The target was the molybdopterin synthase subunit MoaD: MTKIHIPTPLRQYTGKQADVQVKGGTVGDALSDLTVKHPDLRRHLYTEEGKLRSFVNVYLNDDDVRYLQKEATAIKDGDSISIVPSIAGGGN

The starting antibody Fv, numbered sequentially along each chain, was: VH: QVQLVQSGAEVKKPGASVKVSCKASGYTSTNSDIHWVRQAPGQGLEWMGYIIIRRGETSYHQNFKDRVTMTRDTSISTAYMELSRLRSDDTAVYYCARYIIPRRTDEYSVIWGQGTTVTVSS VL: DIVMSQSPSSLSASVGDRVTITCKSSQSLFSPSFGINLLAWYQQKPGKSPKLLIYWASTRASGVPDRFSGSGSGTDFTLTISSLQPEDFATYYCQQEYKGITFGQGTKLEIK

Co-folded model of the target and the binder:
Amino acid sequence: MTKIHIPTPLRQYTGKQADVQVKGGTVGDALSDLTVKHPDLRRHLYTEEGKLRSFVNVYLNDDDVRYLQKEATAIKDGDSISIVPSIAGGGN
Amino acid sequence: QVQLVQSGAEVKKPGASVKVSCKASGYTSTNSDIHWVRQAPGQGLEWMGYIIIRRGETSYHQNFKDRVTMTRDTSISTAYMELSRLRSDDTAVYYCARYIIPRRTDEYSVIWGQGTTVTVSS
Amino acid sequence: DIVMSQSPSSLSASVGDRVTITCKSSQSLFSPSFGINLLAWYQQKPGKSPKLLIYWASTRASGVPDRFSGSGSGTDFTLTISSLQPEDFATYYCQQEYKGITFGQGTKLEIK
């Protein structure tokens, strides 16, 4: 099981949970499981085309997954995923 | 992690280059971006760009893209900003700033260096 | 660039006064992904680095006194100081982080 840390502004969509336990072998699988458990999150994280929104950064432990294999980045038990707002991300 | 300490004041002639250092005291700067912001005398703040310390990757504001180079040396926790082909209107205080991205226990914060005065005069 | 316009450029006030400073952006700073506005407020004293006061338009940074508050959304934002203290006389800047980073031109707050 892997844990996803939910940023404060989105906790209204996870029953005010700060952390959600998820399953999956990749970051993408984990995020998909999150949105199955909490469907109201999906439109905040993904475009209608199913792509992660540009203002959404995802970290695996301390690493930004954009600089790993993005959503294909492998995860293991005990890993922690964080969803965070981008800084300057809309224009960069 | 508590402080960013910048190199000392510089006096340069037009056409020269300046390289300002920004040393993070107390930690490795993993997962931090170092932004560079300048302030001309009596003027407001002007963002120049950033470097991702872990990866060395940069994003420059269009106004500086042709003249600025941002680098880092992770072994000494130091970021650098070099501005070339200096003009008199490049006279400013140059700041480095570290944005700490809020994750599990961290709060959003911004740590600023003390500033480096660069004077460009003939 | 997203242009940030502050008002007023300067003002004079007395200790104990309530002060408001406004900031307008040339486009919306609202992020639908997080339901937040990507705007921050900074304080800067002469010869010193800026200090973060408010982020996401209305969230007070750690260690910032309760008398500082931020409000607004979209393109219109306000910093409020509810009861001025002697240490609050400084220049204040808004900053957007929606697309690159842009600062407002500043508002100088002087003692009356």

Every structure and binding outcome here was predicted by computer, and none was measured.

## Variant 1: Light position 97

The first swap, light p.Glu97Gln, left predicted binding about the same. Like glutamate, glutamine rested against target Ile87 and shared a backbone hydrogen bond with target Ala88, a link that needs no particular side-chain charge. The starting design remained the reference, the best so far.

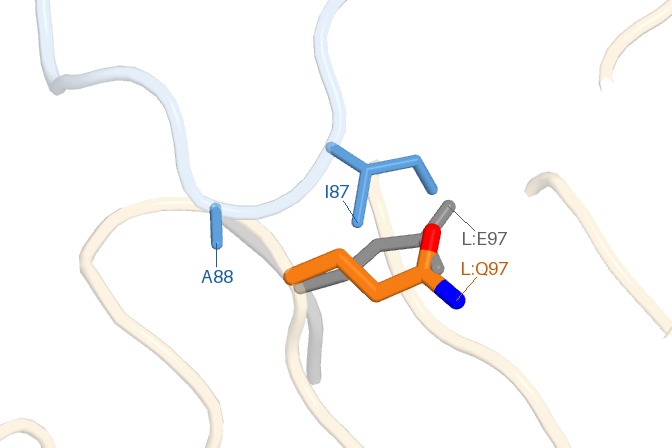
Light p.Glu97Gln beside target Ile87 and Ala88, with the old side chain gray, the new one orange and target residues blue. Each close-up shows one of several predicted models, with close polar atoms joined by dashes; the description keeps to bonds found in a majority of the models.

## Variant 2: Light position 31

With light p.Ser31Asp, predicted binding was much stronger. Serine had only grazed target Phe55, whereas aspartate settled against it, and heavy Ile101 gained contact with target Pro85. The negative charge may have contributed, but no salt bridge appeared, so the contacts only partly explained so large a gain. This became the reference.

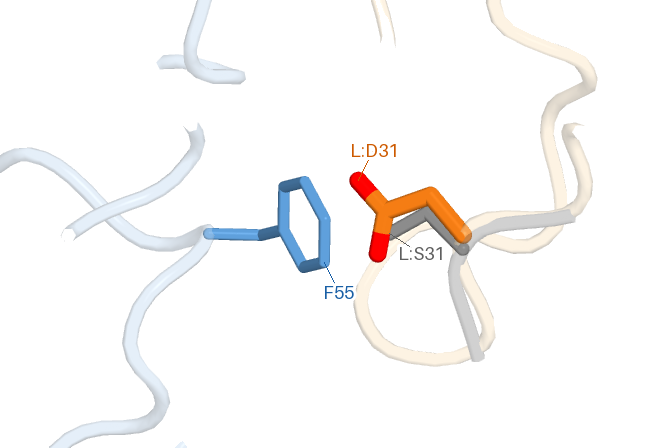
Light p.Ser31Asp beside target Phe55.

## Variant 3: Swaps in three loops

Heavy p.Glu57Tyr + heavy p.Tyr99Glu + light p.Phe34Tyr was predicted to destabilize the complex severely. Heavy Tyr57 leaned more fully on target Tyr67, while heavy Glu99 put a charge against nonpolar target Ile87. Light Tyr34 kept phenylalanine's place among target Pro7, Leu10, Val56, Ile83, Val84 and Pro85, adding a hydrogen bond to the Val84 backbone. Burying polar groups on such greasy surfaces may have cost more than that bond repaid, though no swap was tested alone.

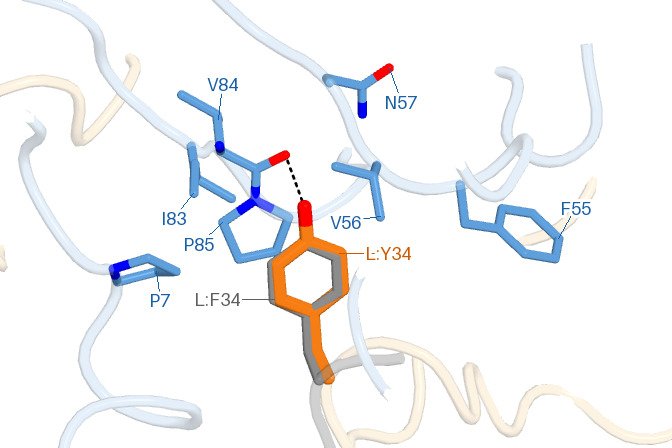
Light p.Phe34Tyr among target Pro7, Val56, Ile83, Val84 and Pro85.

## Variant 4: Neutralizing three charges

Heavy p.Arg103Leu + light p.Asp31Asn + light p.Glu97Gln was expected to hurt binding. Leucine kept arginine's contacts with target Tyr59 and Ser82 but gave up its salt bridge to target Asp62. Light Asn31 still met target Phe55, although light Leu38 no longer did, and both light Gln97 and heavy Ile101 lost their packing against target Ile87. The decline could not be assigned to one swap.

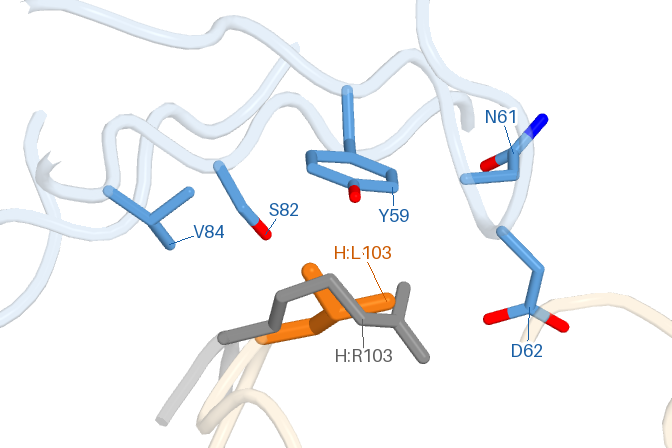
Heavy p.Arg103Leu near target Tyr59, Asp62 and Ser82.

## Variant 5: Heavy position 104

Heavy p.Arg104Lys made little difference to predicted binding. Arginine had formed a salt bridge with target Asp62, while lysine merely brushed that residue and target His5. The bridge apparently added little, as often happens when water competes for charged groups. The reference kept arginine.

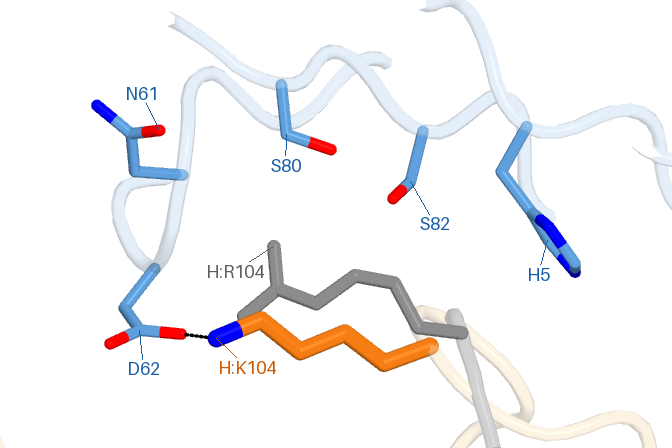
Heavy p.Arg104Lys near target His5 and Asp62.

## Variant 6: Heavy position 52

Heavy p.Ile52Val was expected neither to help nor to hurt. Valine, one carbon smaller, still reached target Tyr67 from CDR-H2, suggesting that the extra carbon was dispensable. The swap was not carried forward.

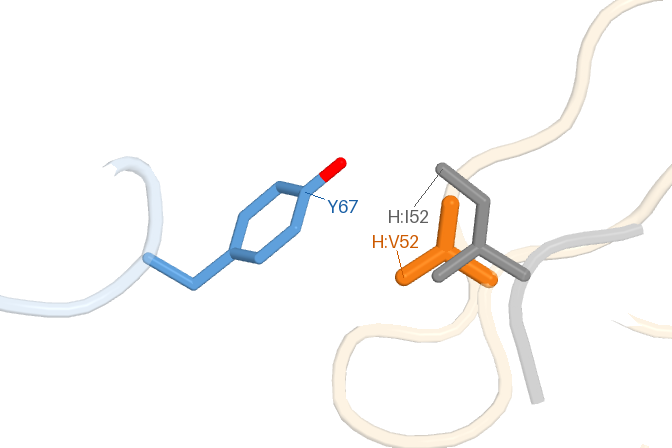
Heavy p.Ile52Val beside target Tyr67.

## Variant 7: CDR-H1 and CDR-H3

Predicted binding was weaker with heavy p.His35Arg + heavy p.Ile101Val + heavy p.Arg104Asp. Heavy position 35 only skimmed the target, before and after. Heavy Val101 kept target Val84 and Ile87 but traded Pro85 for Tyr59. Heavy Asp104 lost the bridge to target Asp62. Since losing that bridge had been tolerated with lysine, repulsion between the acids or a cost from the other swaps seemed more likely.

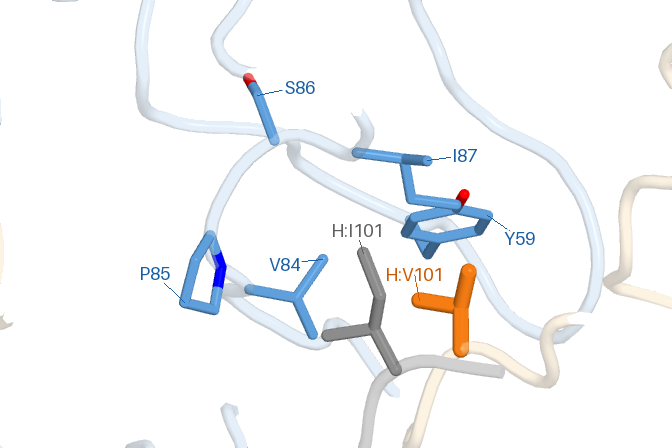
Heavy p.Ile101Val among target Tyr59, Val84, Pro85 and Ile87.

## Variant 8: Light position 34

On its own, light p.Phe34Trp was predicted to weaken binding sharply. Tryptophan touched the same hydrophobic residues as phenylalanine and even added a hydrogen bond to the backbone of target Phe55, so the contacts alone did not explain the loss. A plausible inference was that this pocket suited a plain phenyl ring and accommodated extra bulk or polarity poorly. That would also fit the earlier tyrosine variant.

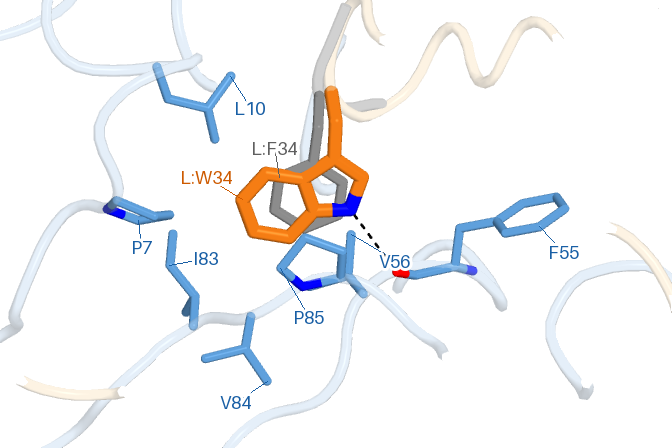
Light p.Phe34Trp among target Pro7, Leu10, Phe55, Val56, Ile83, Val84 and Pro85.

## Variant 9: Two methionines and a valine

Heavy p.Ile101Met + light p.Asp31Val + light p.Phe34Met was predicted to destabilize the complex. Light Met34 retained target Leu10, Val56 and Pro85 but no longer reached Pro7, Ile83 or Val84, suggesting that a flexible chain filled the pocket less completely than a ring. Heavy Met101 lost target Pro85, and light Val31 stayed against target Phe55 without aspartate's charge. Backbone bonds to target Ala88 also disappeared, leaving several possible causes.

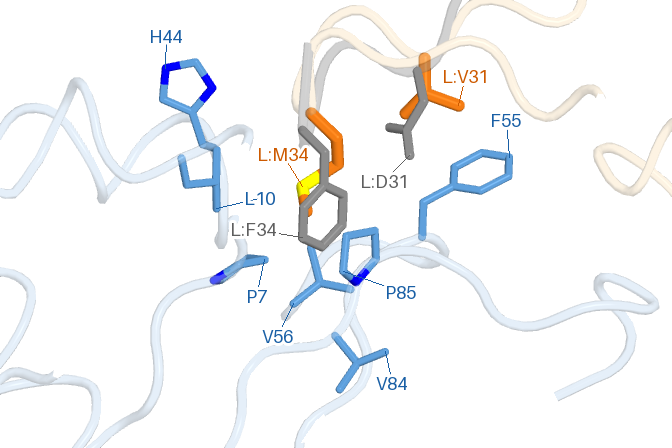
Light p.Phe34Met + light p.Asp31Val near target Leu10, Phe55, Val56 and Pro85.

## Variant 10: CDR-H2 and CDR-H3

Heavy p.Arg55Tyr + heavy p.Arg103Leu + heavy p.Asp106Gly was predicted to strengthen binding. Heavy Tyr55 kept the contact with target Tyr67 and also lay against target Asp64, hydrogen bonding to its backbone. Nearby, heavy Glu57 gained a hydrogen bond to target Tyr67. Heavy Leu103 held target Tyr59 and Ser82 without arginine's salt bridge.

Heavy position 106 had no lasting target contact in either form, so any effect of glycine was presumably indirect, through loop shape or charge. The three swaps entered the reference together, with the credit undivided.

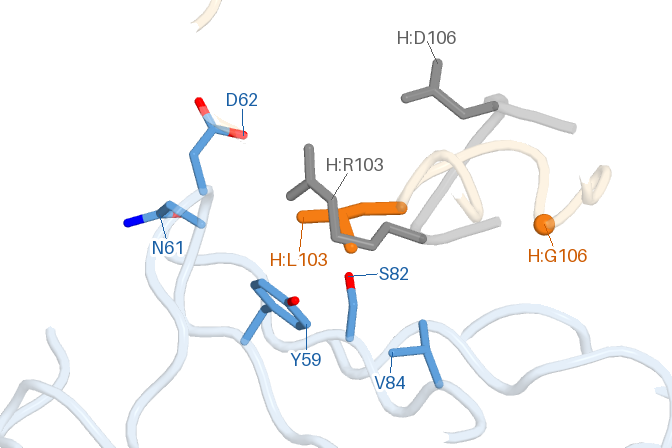
Heavy p.Arg103Leu + heavy p.Asp106Gly with target Tyr59, Asp62 and Ser82.

## Variant 11: Heavy positions 55, 103 and 108

Predicted binding held steady with heavy p.Tyr55Arg + heavy p.Leu103Pro + heavy p.Tyr108Met. Arginine gave up target Asp64, proline let go of target Tyr59, and methionine took over tyrosine's contact with target Ile87. New light-chain contacts with target His44 and Phe55 may have compensated, or these heavy positions may simply have been tolerant. The reference did not change.

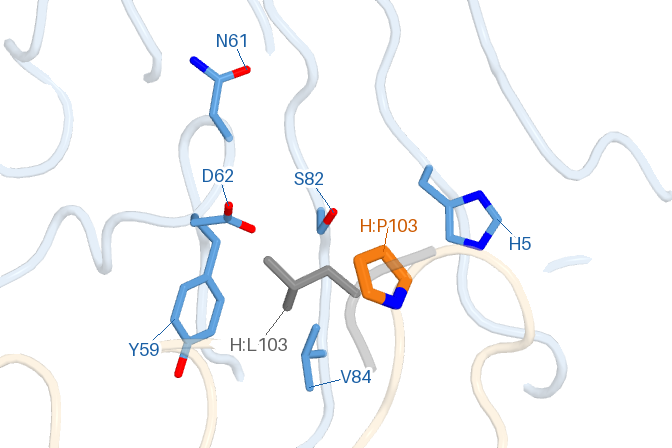
Heavy p.Leu103Pro near target His5, Tyr59 and Ser82.

## Variant 12: Changing side-chain sizes

Heavy p.Tyr55Val + light p.Ile36Arg + light p.Glu97Trp gave weaker predicted binding. Valine retained target Tyr67 but lost Asp64. Light Ile36 had touched target Pro9 and Pro85, whereas arginine reached only Pro9, perhaps because a charged group suited those nonpolar rings poorly. Light Trp97 pressed against target Ala88 but lost the backbone bond to it. Any of these changes could have contributed.

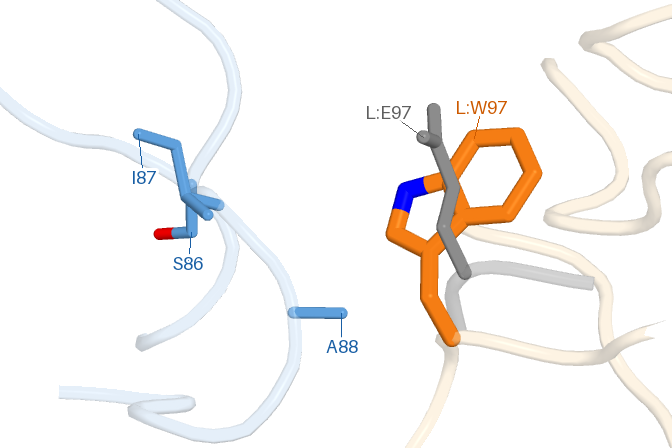
Light p.Glu97Trp beside target Ser86, Ile87 and Ala88.

## Variant 13: Light position 97 in a new background

Tried on the current reference, light p.Glu97Gln again left predicted binding essentially unchanged. The backbone bond to target Ala88 survived, while contacts elsewhere came and went. The charge once more seemed unimportant, and the reference stood.

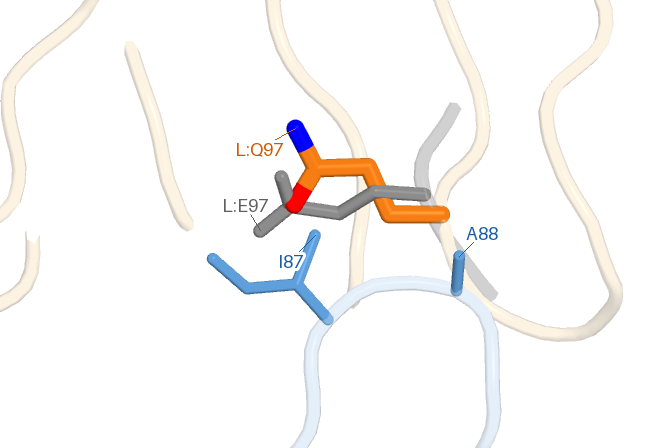
Light p.Glu97Gln next to target Ile87 and Ala88.

## Variant 14: CDR-L1 and CDR-L3

Light p.Ser33Glu + light p.Phe34Met + light p.Lys99Asp was expected to hurt binding greatly. Light Glu33 gained a salt bridge to target Arg53, but neighboring light Pro32 lost its hydrogen bond to target His44. Methionine again fell short of target Pro7, Ile83 and Val84, and light position 99 stayed at the fringe. An underfilled pocket was a reasonable suspect, though not isolated here, and the new salt bridge did not rescue the combination.

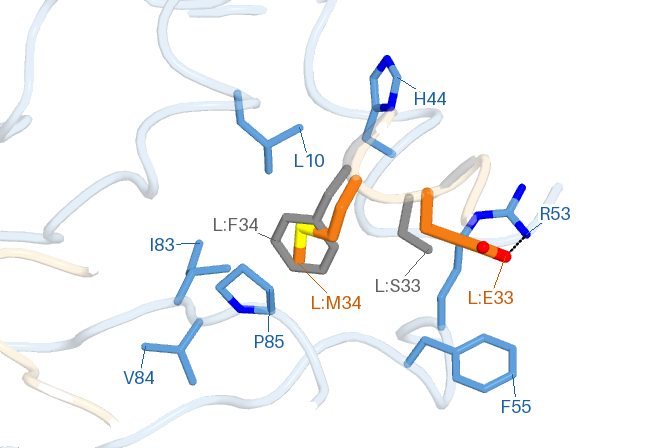
Light p.Phe34Met + light p.Ser33Glu near target Leu10, His44, Arg53 and Pro85.

## Variant 15: Replacing three acids

For heavy p.Glu57Gly + light p.Asp31Asn + light p.Glu97Ser, predicted binding was far weaker. Glycine removed the side chain that had packed against and hydrogen bonded to target Tyr67. Light Ser97 exchanged the bond to target Ala88 for bonds to the backbones of Ile87 and Gly89. Light Asn31 still touched target Phe55. Every variant replacing light Asp31 had fared worse, hinting that its charge mattered, although each carried other swaps.

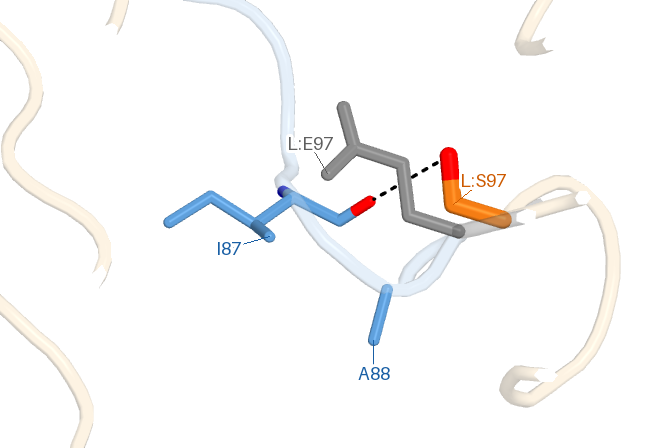
Light p.Glu97Ser beside target Ile87 and Ala88.

## Variant 16: Two glutamines and an aspartate

Heavy p.Asp33Gln + heavy p.Pro102Asp + light p.Glu97Gln was predicted to stabilize the complex. Neither heavy position had made steady contact before, and now Gln33 just grazed target Ile87 while Asp102 brushed target Val84. Light Gln97 added a backbone bond to target Gly89 alongside the one to Ala88.

Heavy Arg104 also gained contact with target His5 and a backbone hydrogen bond to target Arg11, so removing proline may have let CDR-H3 settle differently. Because the light swap had twice been neutral alone, the gain probably required at least one heavy swap. All three were carried into the reference.

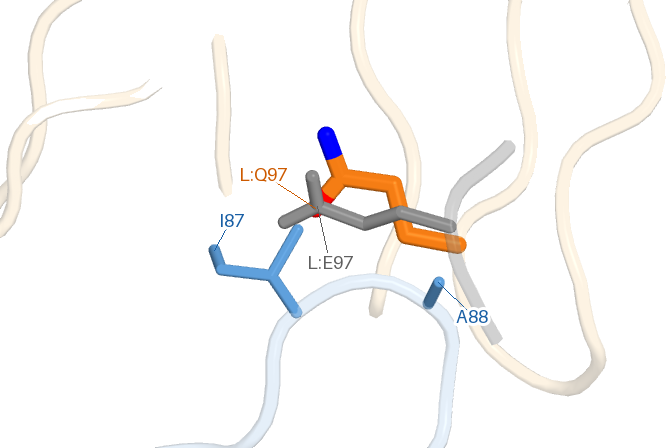
Light p.Glu97Gln alongside target Ile87 and Ala88.

## Variant 17: Heavy position 55

The reversion heavy p.Tyr55Arg had no clear effect on predicted binding. Arginine lost tyrosine's contacts with target Asp64 but stayed against target Tyr67 and bonded to its backbone instead. This suggested that the gain in variant 10 owed more to the other two swaps, though the background had since changed. Tyrosine stayed.

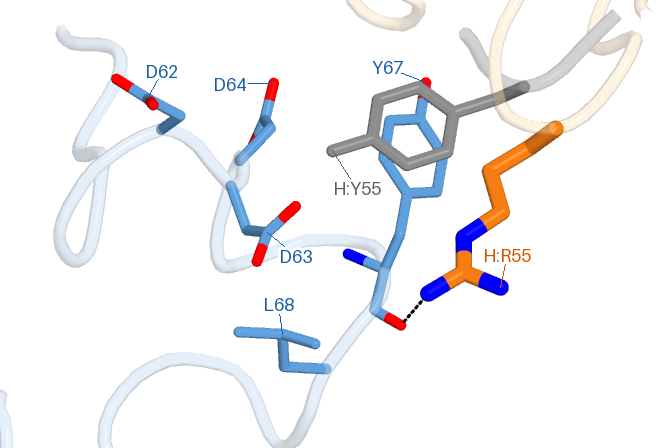
Heavy p.Tyr55Arg near target Asp64 and Tyr67.

## The resulting design

Variant 16 was the overall best, with much stronger predicted binding than the start and a confidently modelled interface. It carried heavy p.Asp33Gln + p.Arg55Tyr + p.Pro102Asp + p.Arg103Leu + p.Asp106Gly and light p.Ser31Asp + p.Glu97Gln.

Its sequence was: VH: QVQLVQSGAEVKKPGASVKVSCKASGYTSTNSQIHWVRQAPGQGLEWMGYIIIRYGETSYHQNFKDRVTMTRDTSISTAYMELSRLRSDDTAVYYCARYIIDLRTGEYSVIWGQGTTVTVSS VL: DIVMSQSPSSLSASVGDRVTITCKSSQSLFDPSFGINLLAWYQQKPGKSPKLLIYWASTRASGVPDRFSGSGSGTDFTLTISSLQPEDFATYYCQQQYKGITFGQGTKLEIK

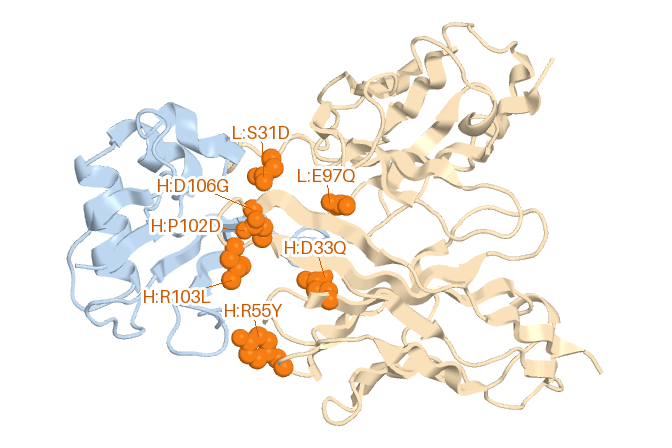
The whole final complex, with the target pale blue, the binder pale orange and side chains that differ from the start as orange spheres.

## What the predictions favored

The clearest preferences lay in CDR-L1. The predictions favored phenylalanine at light 34, in the hydrophobic pocket around target Leu10, Val56 and Ile83, and aspartate at light 31, beside target Phe55. Evidence from combined swaps also supported keeping light Ile36 against target Pro9 and Pro85, heavy Tyr99 and Ile101 over nonpolar target Ile87, and heavy Glu57 at target Tyr67.

CDR-L3 held target Ala88 and Gly89 largely through its backbone, with either glutamate or glutamine at light 97. Heavy 55 accepted tyrosine or arginine, heavy 104 accepted either lysine or arginine, and salt bridges to target Asp62 appeared dispensable.

Above all, the predictions argued against tryptophan at light 34 and, less directly, against tyrosine or methionine there or new charges on the nonpolar patches. They favored preserving the hydrophobic fit over adding a hydrogen bond or salt bridge at its expense.